Side-chain changes in an antibody Fv directed at a DUF4258 domain

A binder for this site on the DUF4258 domain-containing protein from the Microgenomates group faces a mixed chemical problem. Nonpolar side chains on the strands lie near helices bearing both kinds of charge, and any polar group that is covered must trade water for a new partner. Nothing here has been assayed, and all structures and effects on binding come from computation.

The target sequence is: MIIFSDHALEQNKKRKIPKKRIIETVRNPEEILDSFKGRKLTRKQFGNKILEVVTTAEGLNTIIITQYYLGGDYESKIRQKN

The starting Fv, numbered sequentially along each chain, is: VH: EVQLQQSGPELVQPGASVKISCKTSGYNPVVPALHWVKQSHGKSLEWIGGINLNTGYTSYKQSFKDKATLTVDKSSSTAYMELNSLTSEDSAVYYCATNPLAYWGQGTLVTVSA VL: DILLTQSPAILSVSPGERVSFSCRASQSVRKNLHWFQQRINGSPRLLIEYASVLVSGIPSRFSGSGSGTDFTLTINSVESEDIADYYCQQSQSTPLTFGSGTKLEIK

Computed backbone of the complex, before any changes:
């Protein structure tokens, strides 16, 4: 099943990302990337934004660690920084 | 689109075993688990167990641990449930479903003849 | 095991009426409560997940509410195609469990 961690719930008080979008991203991701500590990054586009949901697995469960929209300008500037 | 295609109906004798298949297509979540659910005639739905299609990890309801065996063939994207030592109480429709339970197979009717 | 009690066993309403289905859990499931529709000879169909999240493709006349132990599925204007059995299901802990169902009939 999909389980929201306490951290994910706390972060979403400020970010206010619709739970439906978070669930859809984990259920039907458009991209899955490996991350540190065995976590997975799942991504899905909603309009002109890309939602990233950080997950880990526990048996049959998907644990949602955190979620955020990718910040285009900020992240682009970081990646362009050599 | 996610699709789950189950094997056809089974008519079996008491004491026999049956192996039901569930072929998945379009199912690529971050944790690809599949659940099995029993529905006896006129009764509610009962969770049997689940399997992680990537790792083979299984979890069972205690009452089904000695009745059901869940396996997966990754190369064909097909999960299996084997029911052993069949009795009339095992006559039911059996479903496979995704994790979460958003997509369901069409069901497989198992009839254990008296 | 978490017991889910659905009431009533049968709801009989006229087309266009508002109807509510009740599900009570024997212990808190937080928001890990889901609602399914099953038409005659059909597979279960997920309507509402995580208490209140409407599944894509499900008509907006369906809504869900509740948290903890007391949950409600609502159809704000019943249509003839809504004739079915309705089940709640919890995912707070294993084993996953379902309610006994409520049958919706149209007068």
């Amino acid at each position: 099943m999909i389980i929201f961690s306490d951290h994910a719930l706390e972060q979403n008080k400020k970010r206010k990302i619709p739970k439906k979008r978070i669930i859809e991203t984990v259920r039907n991701p458009e991209e899955i990337l490996d991350s540190f500590k065995g976590r997975k990054l799942t991504r899905k586009q909603f309009g002109n934004k890309i939602l990233e949901v950080v997950t880990t697995a526990e048996g049959l469960n998907t644990i949602i660690i955190t979620q955020y929209y990718l910040g285009g300008d900020y992240e682009s500037k970081i990646r362009q920084k050599n | 689109e996610v699709q789950l295609q189950q094997s056809g109906p089974e008519l079996v004798q008491p004491g026999a075993s049956v192996k039901i298949s569930c072929k998945t297509s379009g199912y690529n979540p971050v944790v690809p688990a599949l659940h099995w659910v029993k529905q006896s005639h006129g009764k509610s739905l009962e969770w049997i167990g689940g399997i992680n299609l990537n790792t083979g990890y299984t979890s069972y309801k205690q009452s089904f641990k000695d009745k059901a065996t869940l396996t997966v063939d990754k190369s064909s994207s097909t999960a299996y449930m084997e029911l052993n030592s069949l009795t009339s109480e095992d006559s039911a429709v059996y479903y496979c479903a995704t994790n979460p339970l958003a997509y369901w197979g069409q069901g497989t009717l198992v009839t254990v003849s008296a | 095991d978490i017991l889910l009690t659905q009431s009533p066993a049968i709801l009989s309403v006229s087309p266009g009426e508002r109807v509510s289905f009740s599900c009570r859990a024997s212990q808190s499931v937080r928001k890990n409560l889901h609602w399914f529709q099953q038409r005659i000879n059909g597979s279960p169909r997920l309507l509402i997940e995580y208490a209140s999240v409407l599944v894509s493709g499900i008509p907006s006349r369906f809504s869900g509410s509740g948290s903890g132990t007391d949950f409600t599925l609502t159809i704000n204007s019943v249509e003839s195609e809504d004739i079915a059995d309705y089940y709640c299901q919890q995912s707070q802990s294993t084993p996953l469990t379902f309610g006994s169902g409520t049958k919706l009939e149209i007068k």

Each mutant is compared with the template, the best design up to that point, which changes only where stated.

The first mutant, light L96W, alters a CDR-L3 leucine that rests against target Met1. The predicted outcome is no real change in binding. Tryptophan keeps that contact, suggesting that there is room for a larger nonpolar group but no reward for it.

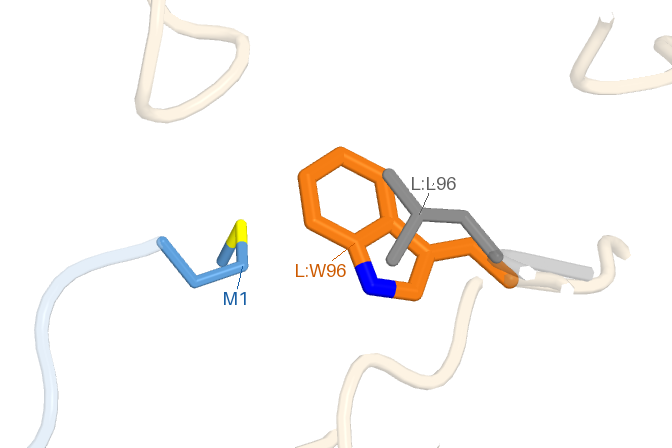
Light L96W beside target Met1, with the old side chain gray, the new one orange and target residues blue. Here and below, any dashes link polar atoms that lie close in one sampled model; the text follows the consensus of the predictions, so the two can differ.

Heavy Y57F removes the hydroxyl from a CDR-H2 tyrosine lying over target Gly59 and Leu60. Introducing it leaves the modelled affinity about the same. Phenylalanine covers the same loop residues, so the hydroxyl seems dispensable.

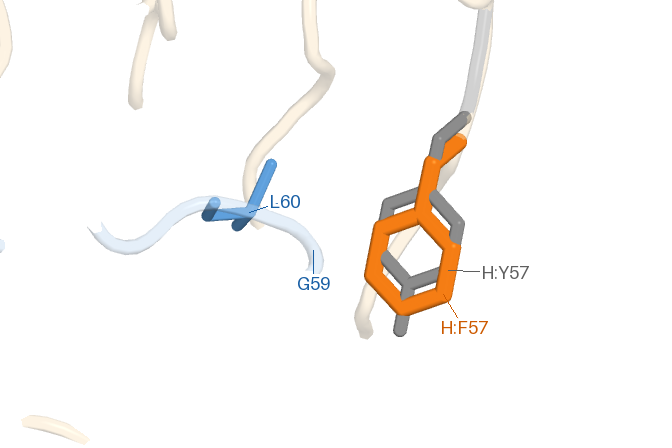
Heavy Y57F with target Gly59 and Leu60.

Heavy Y57I/L101F changes that tyrosine along with a CDR-H3 leucine that grazes target Met1. Predicted binding holds steady. Ile57 only brushes the loop and Phe101 finds no lasting partner, while heavy Val31 gains contact with target Leu60. A ring at heavy position 57 appears unnecessary, at least in this pairing.

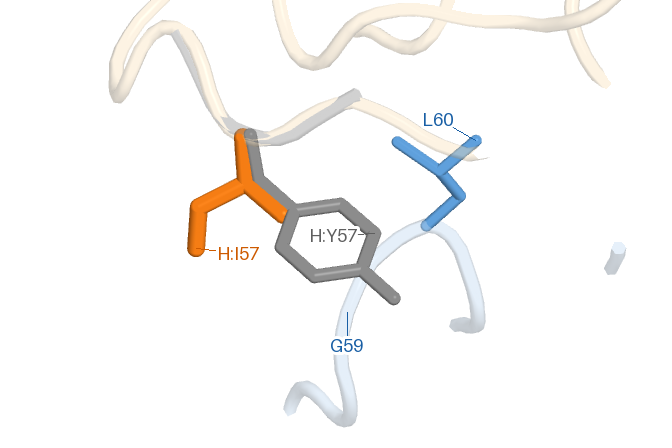
Heavy Y57I with target Gly59 and Leu60.

Heavy N99T/Y103R changes two CDR-H3 residues. Asn99 touches target Met1 and hydrogen-bonds to the backbone of Met1 and Leu60, whereas Tyr103 only skims target Arg27. The pair is predicted to favor complex formation, and this mutant becomes the template. Thr99 still touches Met1 but lacks the hydrogen bonds, and Arg103 makes no consistent contact. Elsewhere, heavy Val30 gains target Ile32 and light Tyr50 gains target Phe4, while heavy Pro29 leaves Arg27. Better nonpolar packing may explain the gain, but neither change can be credited alone.

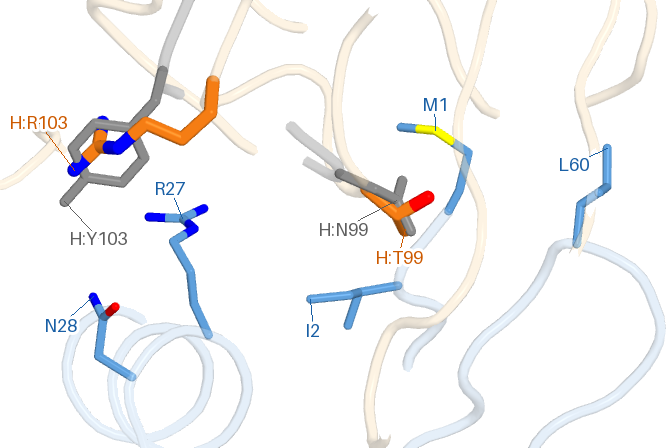
Heavy N99T/Y103R with target Met1, Ile2, Arg27, Asn28 and Leu60.

The next change, light S56G, concerns a CDR-L2 serine now only loosely in touch with target Lys20 and Glu24. The computed outcome for binding is no appreciable change. Glycine stays marginally near Lys20, as suits a peripheral position.

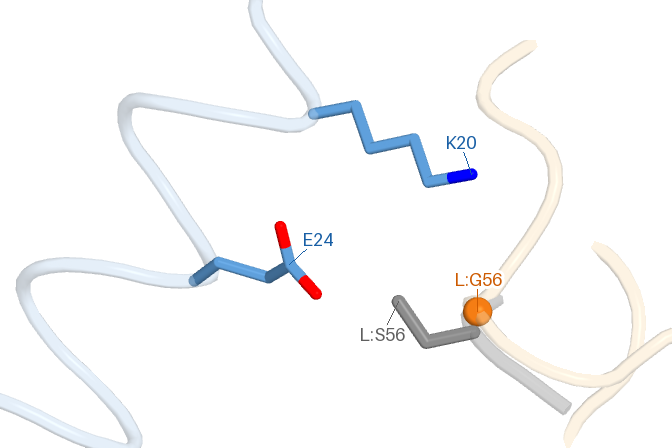
Light S56G with target Lys20 and Glu24.

Heavy Y57R puts a cation in place of the ring over target Gly59 and Leu60. The outcome is a predicted loss of binding. Arginine touches Gly59 but not Leu60, and heavy Asn52 loses its hydrogen bond to the Gly59 backbone. Since phenylalanine and isoleucine are tolerated, the likely difficulty is placing a charge beside this nonpolar loop.

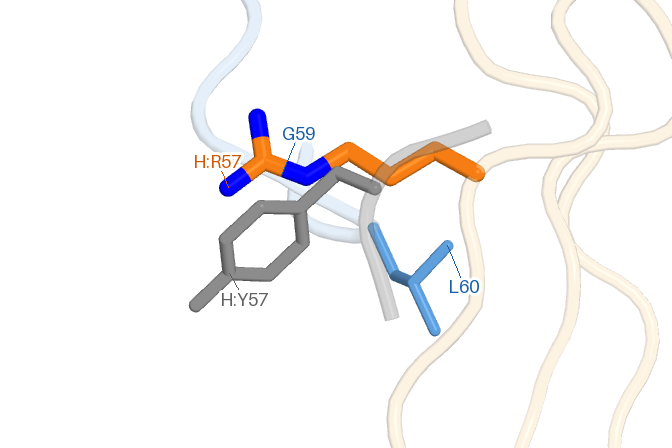
Heavy Y57R against target Gly59 and Leu60.

Light Y50M replaces a CDR-L2 tyrosine that contacts target Phe4 and Ile23 and hydrogen-bonds to the backbone of Ile2. Introducing it decreases the predicted affinity. Methionine retains only Phe4. Nonpolar character alone seems insufficient where tyrosine supplies both a broad ring and a hydroxyl.

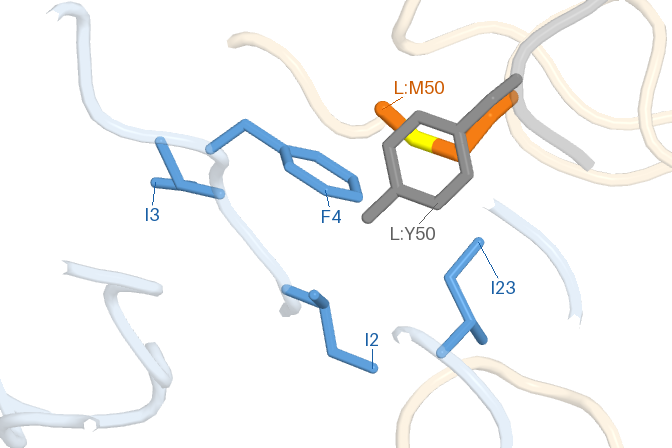
Light Y50M with target Ile2, Ile3, Phe4 and Ile23.

Heavy V30I/N52F enlarges two residues. Val30, in CDR-H1, sits among target Ile32, Lys40, Thr42 and Thr55, with its backbone bonded to Thr62, and Asn52, in CDR-H2, bonds to the target Gly59 backbone. Predicted binding worsens greatly. The complex cannot be modelled reliably, so the new contacts are unknown. Crowding and the loss of the asparagine amide are both plausible, and the two changes cannot be separated.

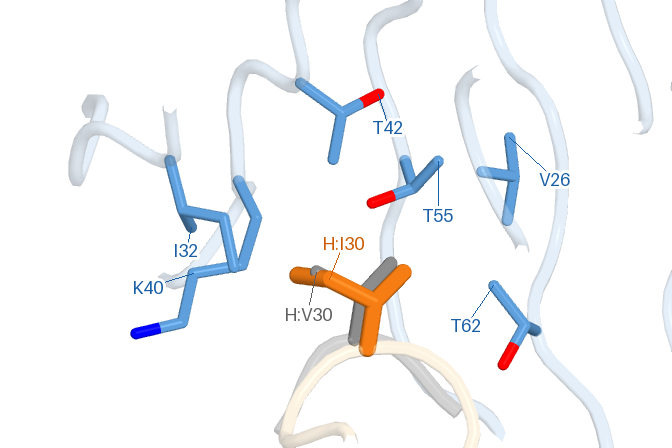
Heavy V30I among target Val26, Ile32, Lys40, Thr42, Thr55 and Thr62.

Light E49H changes a framework glutamate that touches target Ile23 and forms a salt bridge with Arg27. It is predicted to disfavor complex formation strongly. Histidine keeps the Ile23 contact, but the salt bridge disappears, as does the heavy Asn52 hydrogen bond. A mostly neutral imidazole presumably cannot balance the arginine as a carboxylate does.

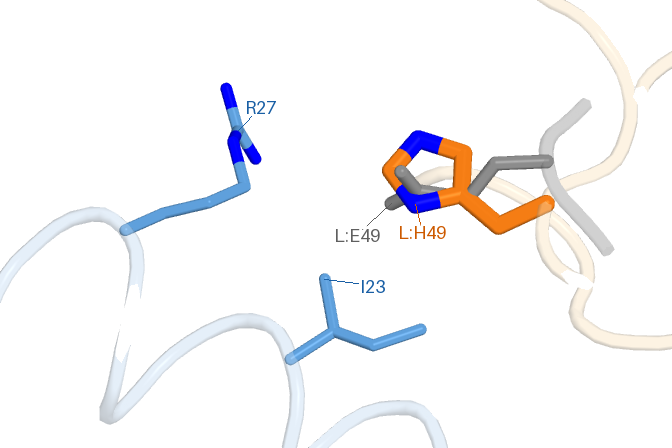
Light E49H with target Ile23 and Arg27.

Heavy A102L extends a CDR-H3 alanine that also contacts target Arg27. The predicted outcome for binding is an improvement, and the mutant is adopted as the template. Leucine has the same partner, so the reason is uncertain, though it may cover more of the arginine's aliphatic stem.

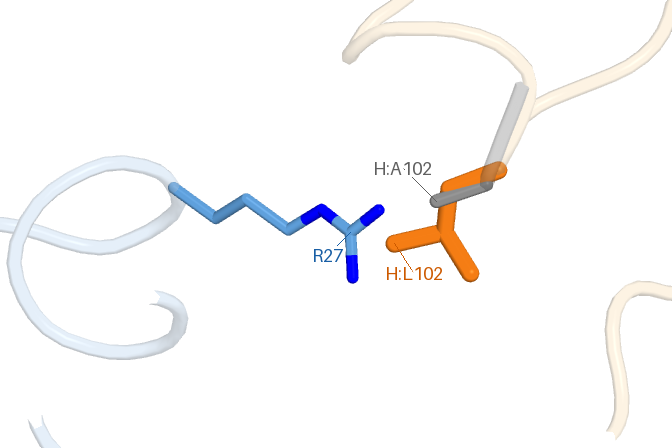
Heavy A102L beside target Arg27.

Light Y50R returns to the tyrosine that links the target Ile2 backbone with Phe4 and Ile23. The outcome is a large predicted loss of binding. Like methionine, arginine keeps only Phe4, but it also brings positive charge close to target Lys19, which loses its contact with light Val53. Repulsion probably compounds the loss of the tyrosine.

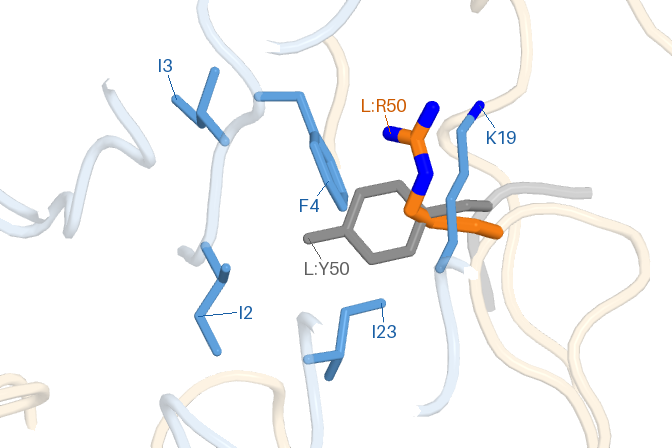
Light Y50R with target Ile2, Ile3, Phe4, Lys19 and Ile23.

Light L96G strips away the side chain that meets target Met1. Introducing it sharply decreases the modelled affinity. Glycine has no persistent contact, and CDR-H1 rearranges its contacts, with heavy Asn28 losing hydrogen bonds to the backbone of target Val26 and Arg27. As tryptophan is tolerated, the position seems to need nonpolar bulk against the methionine more than an exact shape.

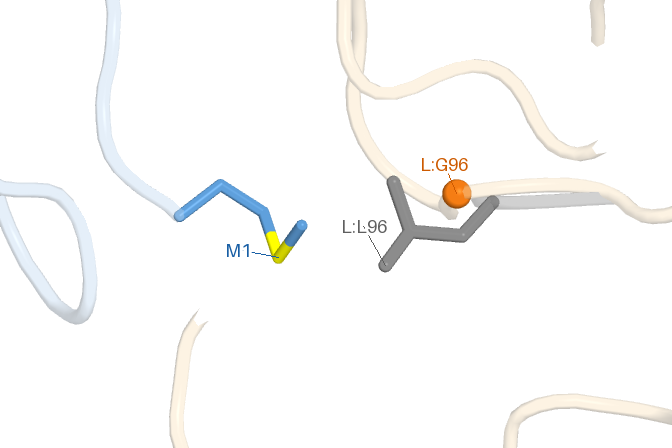
Light L96G beside target Met1.

Heavy P100N replaces a CDR-H3 proline in contact with target Met1 and Ile2. Predicted binding improves, making this mutant the template. Asparagine preserves both contacts and adds a hydrogen bond to the Ile2 backbone. Satisfying the polar edge of the strand without giving up packing is the likely benefit.

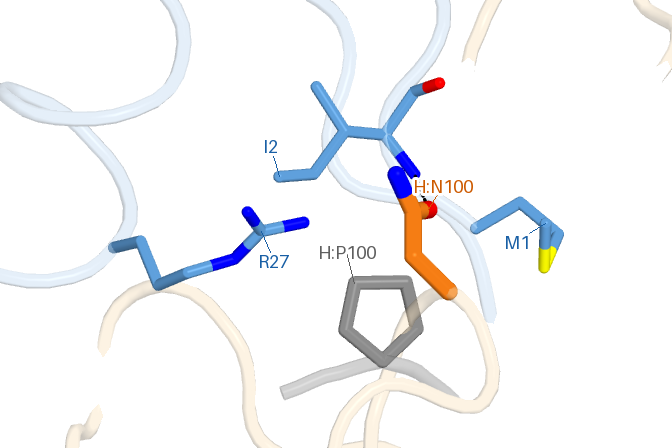
Heavy P100N with target Met1, Ile2 and Arg27.

Heavy V30A shortens the valine that now touches target Ile32 and Thr42 and bonds through its backbone to Thr62. The change is predicted to disfavor complex formation. Alanine keeps the backbone bond but reaches neither Ile32 nor Thr42, which suggests that the valine's methyl groups fill useful space.

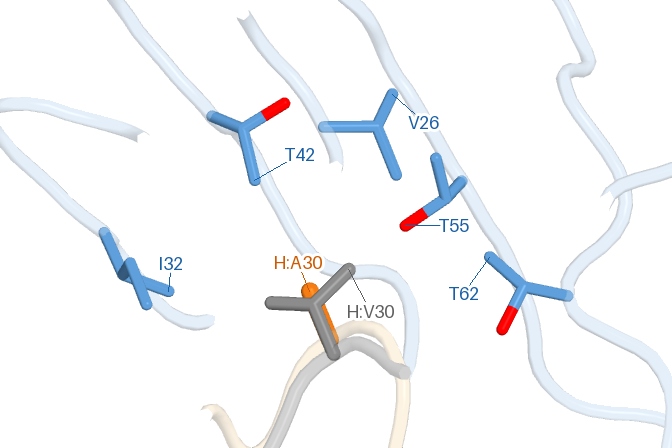
Heavy V30A among target Val26, Ile32, Thr42, Thr55 and Thr62.

The neighboring change, heavy P29A, removes a proline that also leans on target Ile32. The expected outcome for binding is essentially no change. Alanine loses that contact and heavy Asn28 loses its hydrogen bonds, but heavy Val31 gains target Ala57 and Leu60, and heavy Val30 exchanges target Thr42 for Lys40. The loop may compensate by settling differently.

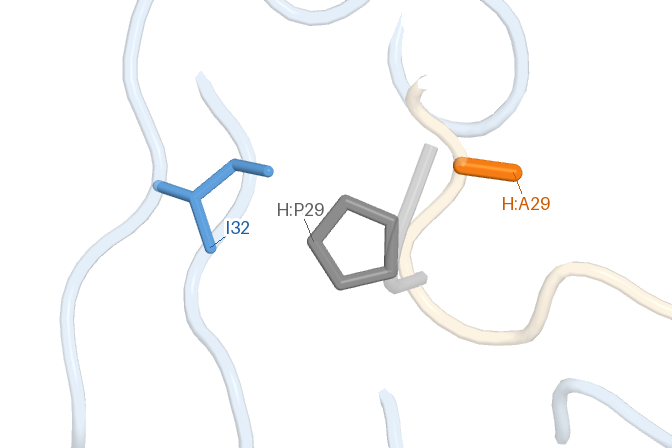
Heavy P29A beside target Ile32.

Heavy T99E places an acid where threonine touches target Met1. The predicted outcome is no real difference in binding. Glu99 gives up Met1 and hydrogen-bonds through its backbone to target Arg27, without a salt bridge. Heavy Leu101 now meets Met1, perhaps offsetting the loss.

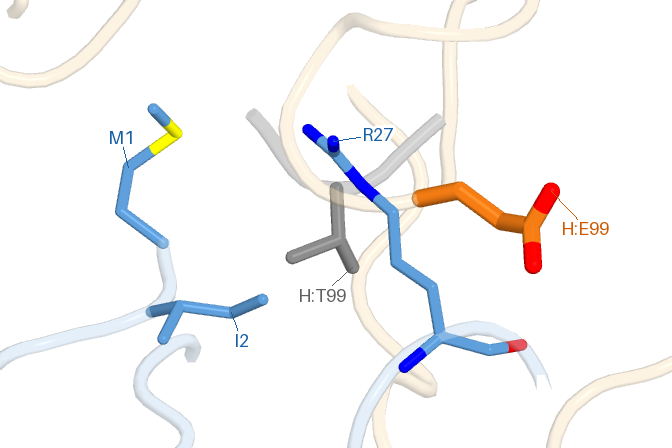
Heavy T99E with target Met1, Ile2 and Arg27.

Heavy I51Y/L102V changes a CDR-H2 isoleucine at the fringe of target Leu60 and the leucine against target Arg27. Introducing the pair leaves the predicted affinity much as it was. Tyr51 remains marginal and Val102 still contacts Arg27, so a smaller branched side chain appears adequate in this combination.

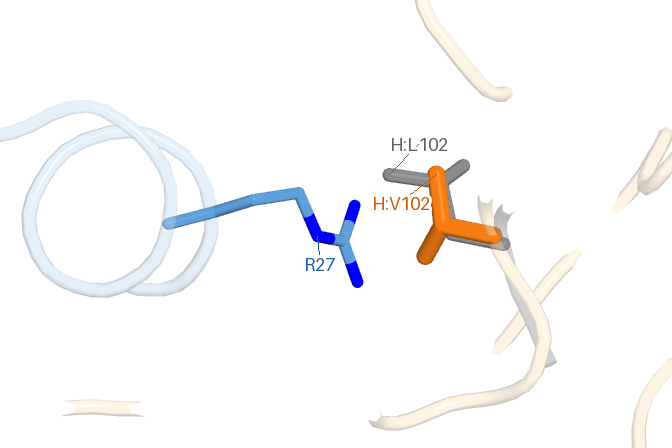
Heavy L102V beside target Arg27.

The best design overall carries heavy N99T/P100N/A102L/Y103R, all in CDR-H3, with the light chain unchanged. It is predicted to bind far better than the starting Fv, and its interface is modelled with confidence.

Its sequence is: VH: EVQLQQSGPELVQPGASVKISCKTSGYNPVVPALHWVKQSHGKSLEWIGGINLNTGYTSYKQSFKDKATLTVDKSSSTAYMELNSLTSEDSAVYYCATTNLLRWGQGTLVTVSA VL: DILLTQSPAILSVSPGERVSFSCRASQSVRKNLHWFQQRINGSPRLLIEYASVLVSGIPSRFSGSGSGTDFTLTINSVESEDIADYYCQQSQSTPLTFGSGTKLEIK

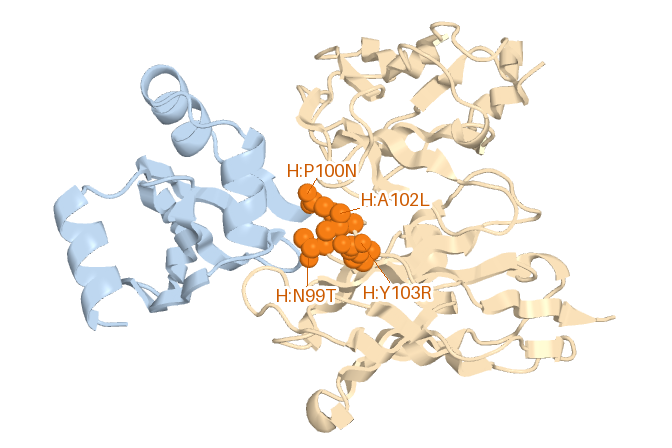
The final complex, with the target pale blue, the binder pale orange and side chains that differ from the start as orange spheres.

The predictions favor a binder that covers the target's N-terminal strand while satisfying its backbone. This means nonpolar bulk at light 96 against Met1, asparagine at heavy 100 bonding to Ile2, and tyrosine at light 50 bonding to Ile2 while covering Phe4 and Ile23. Target Arg27 is best met by glutamate at light 49 together with a branched aliphatic residue at heavy 102. Valine at heavy 30 suits target Ile32 and Thr42, and an aromatic or aliphatic residue at heavy 57 suits the Gly59 and Leu60 loop. Heavy 99 accepts threonine or glutamate, and heavy 29 and light 56 tolerate smaller residues.

The predictions argue against arginine at light 50 or heavy 57, giving up the light Tyr50 ring and hydroxyl or the light Glu49 salt bridge, shrinking light 96 or heavy 30, and enlarging heavy 30 and 52 together.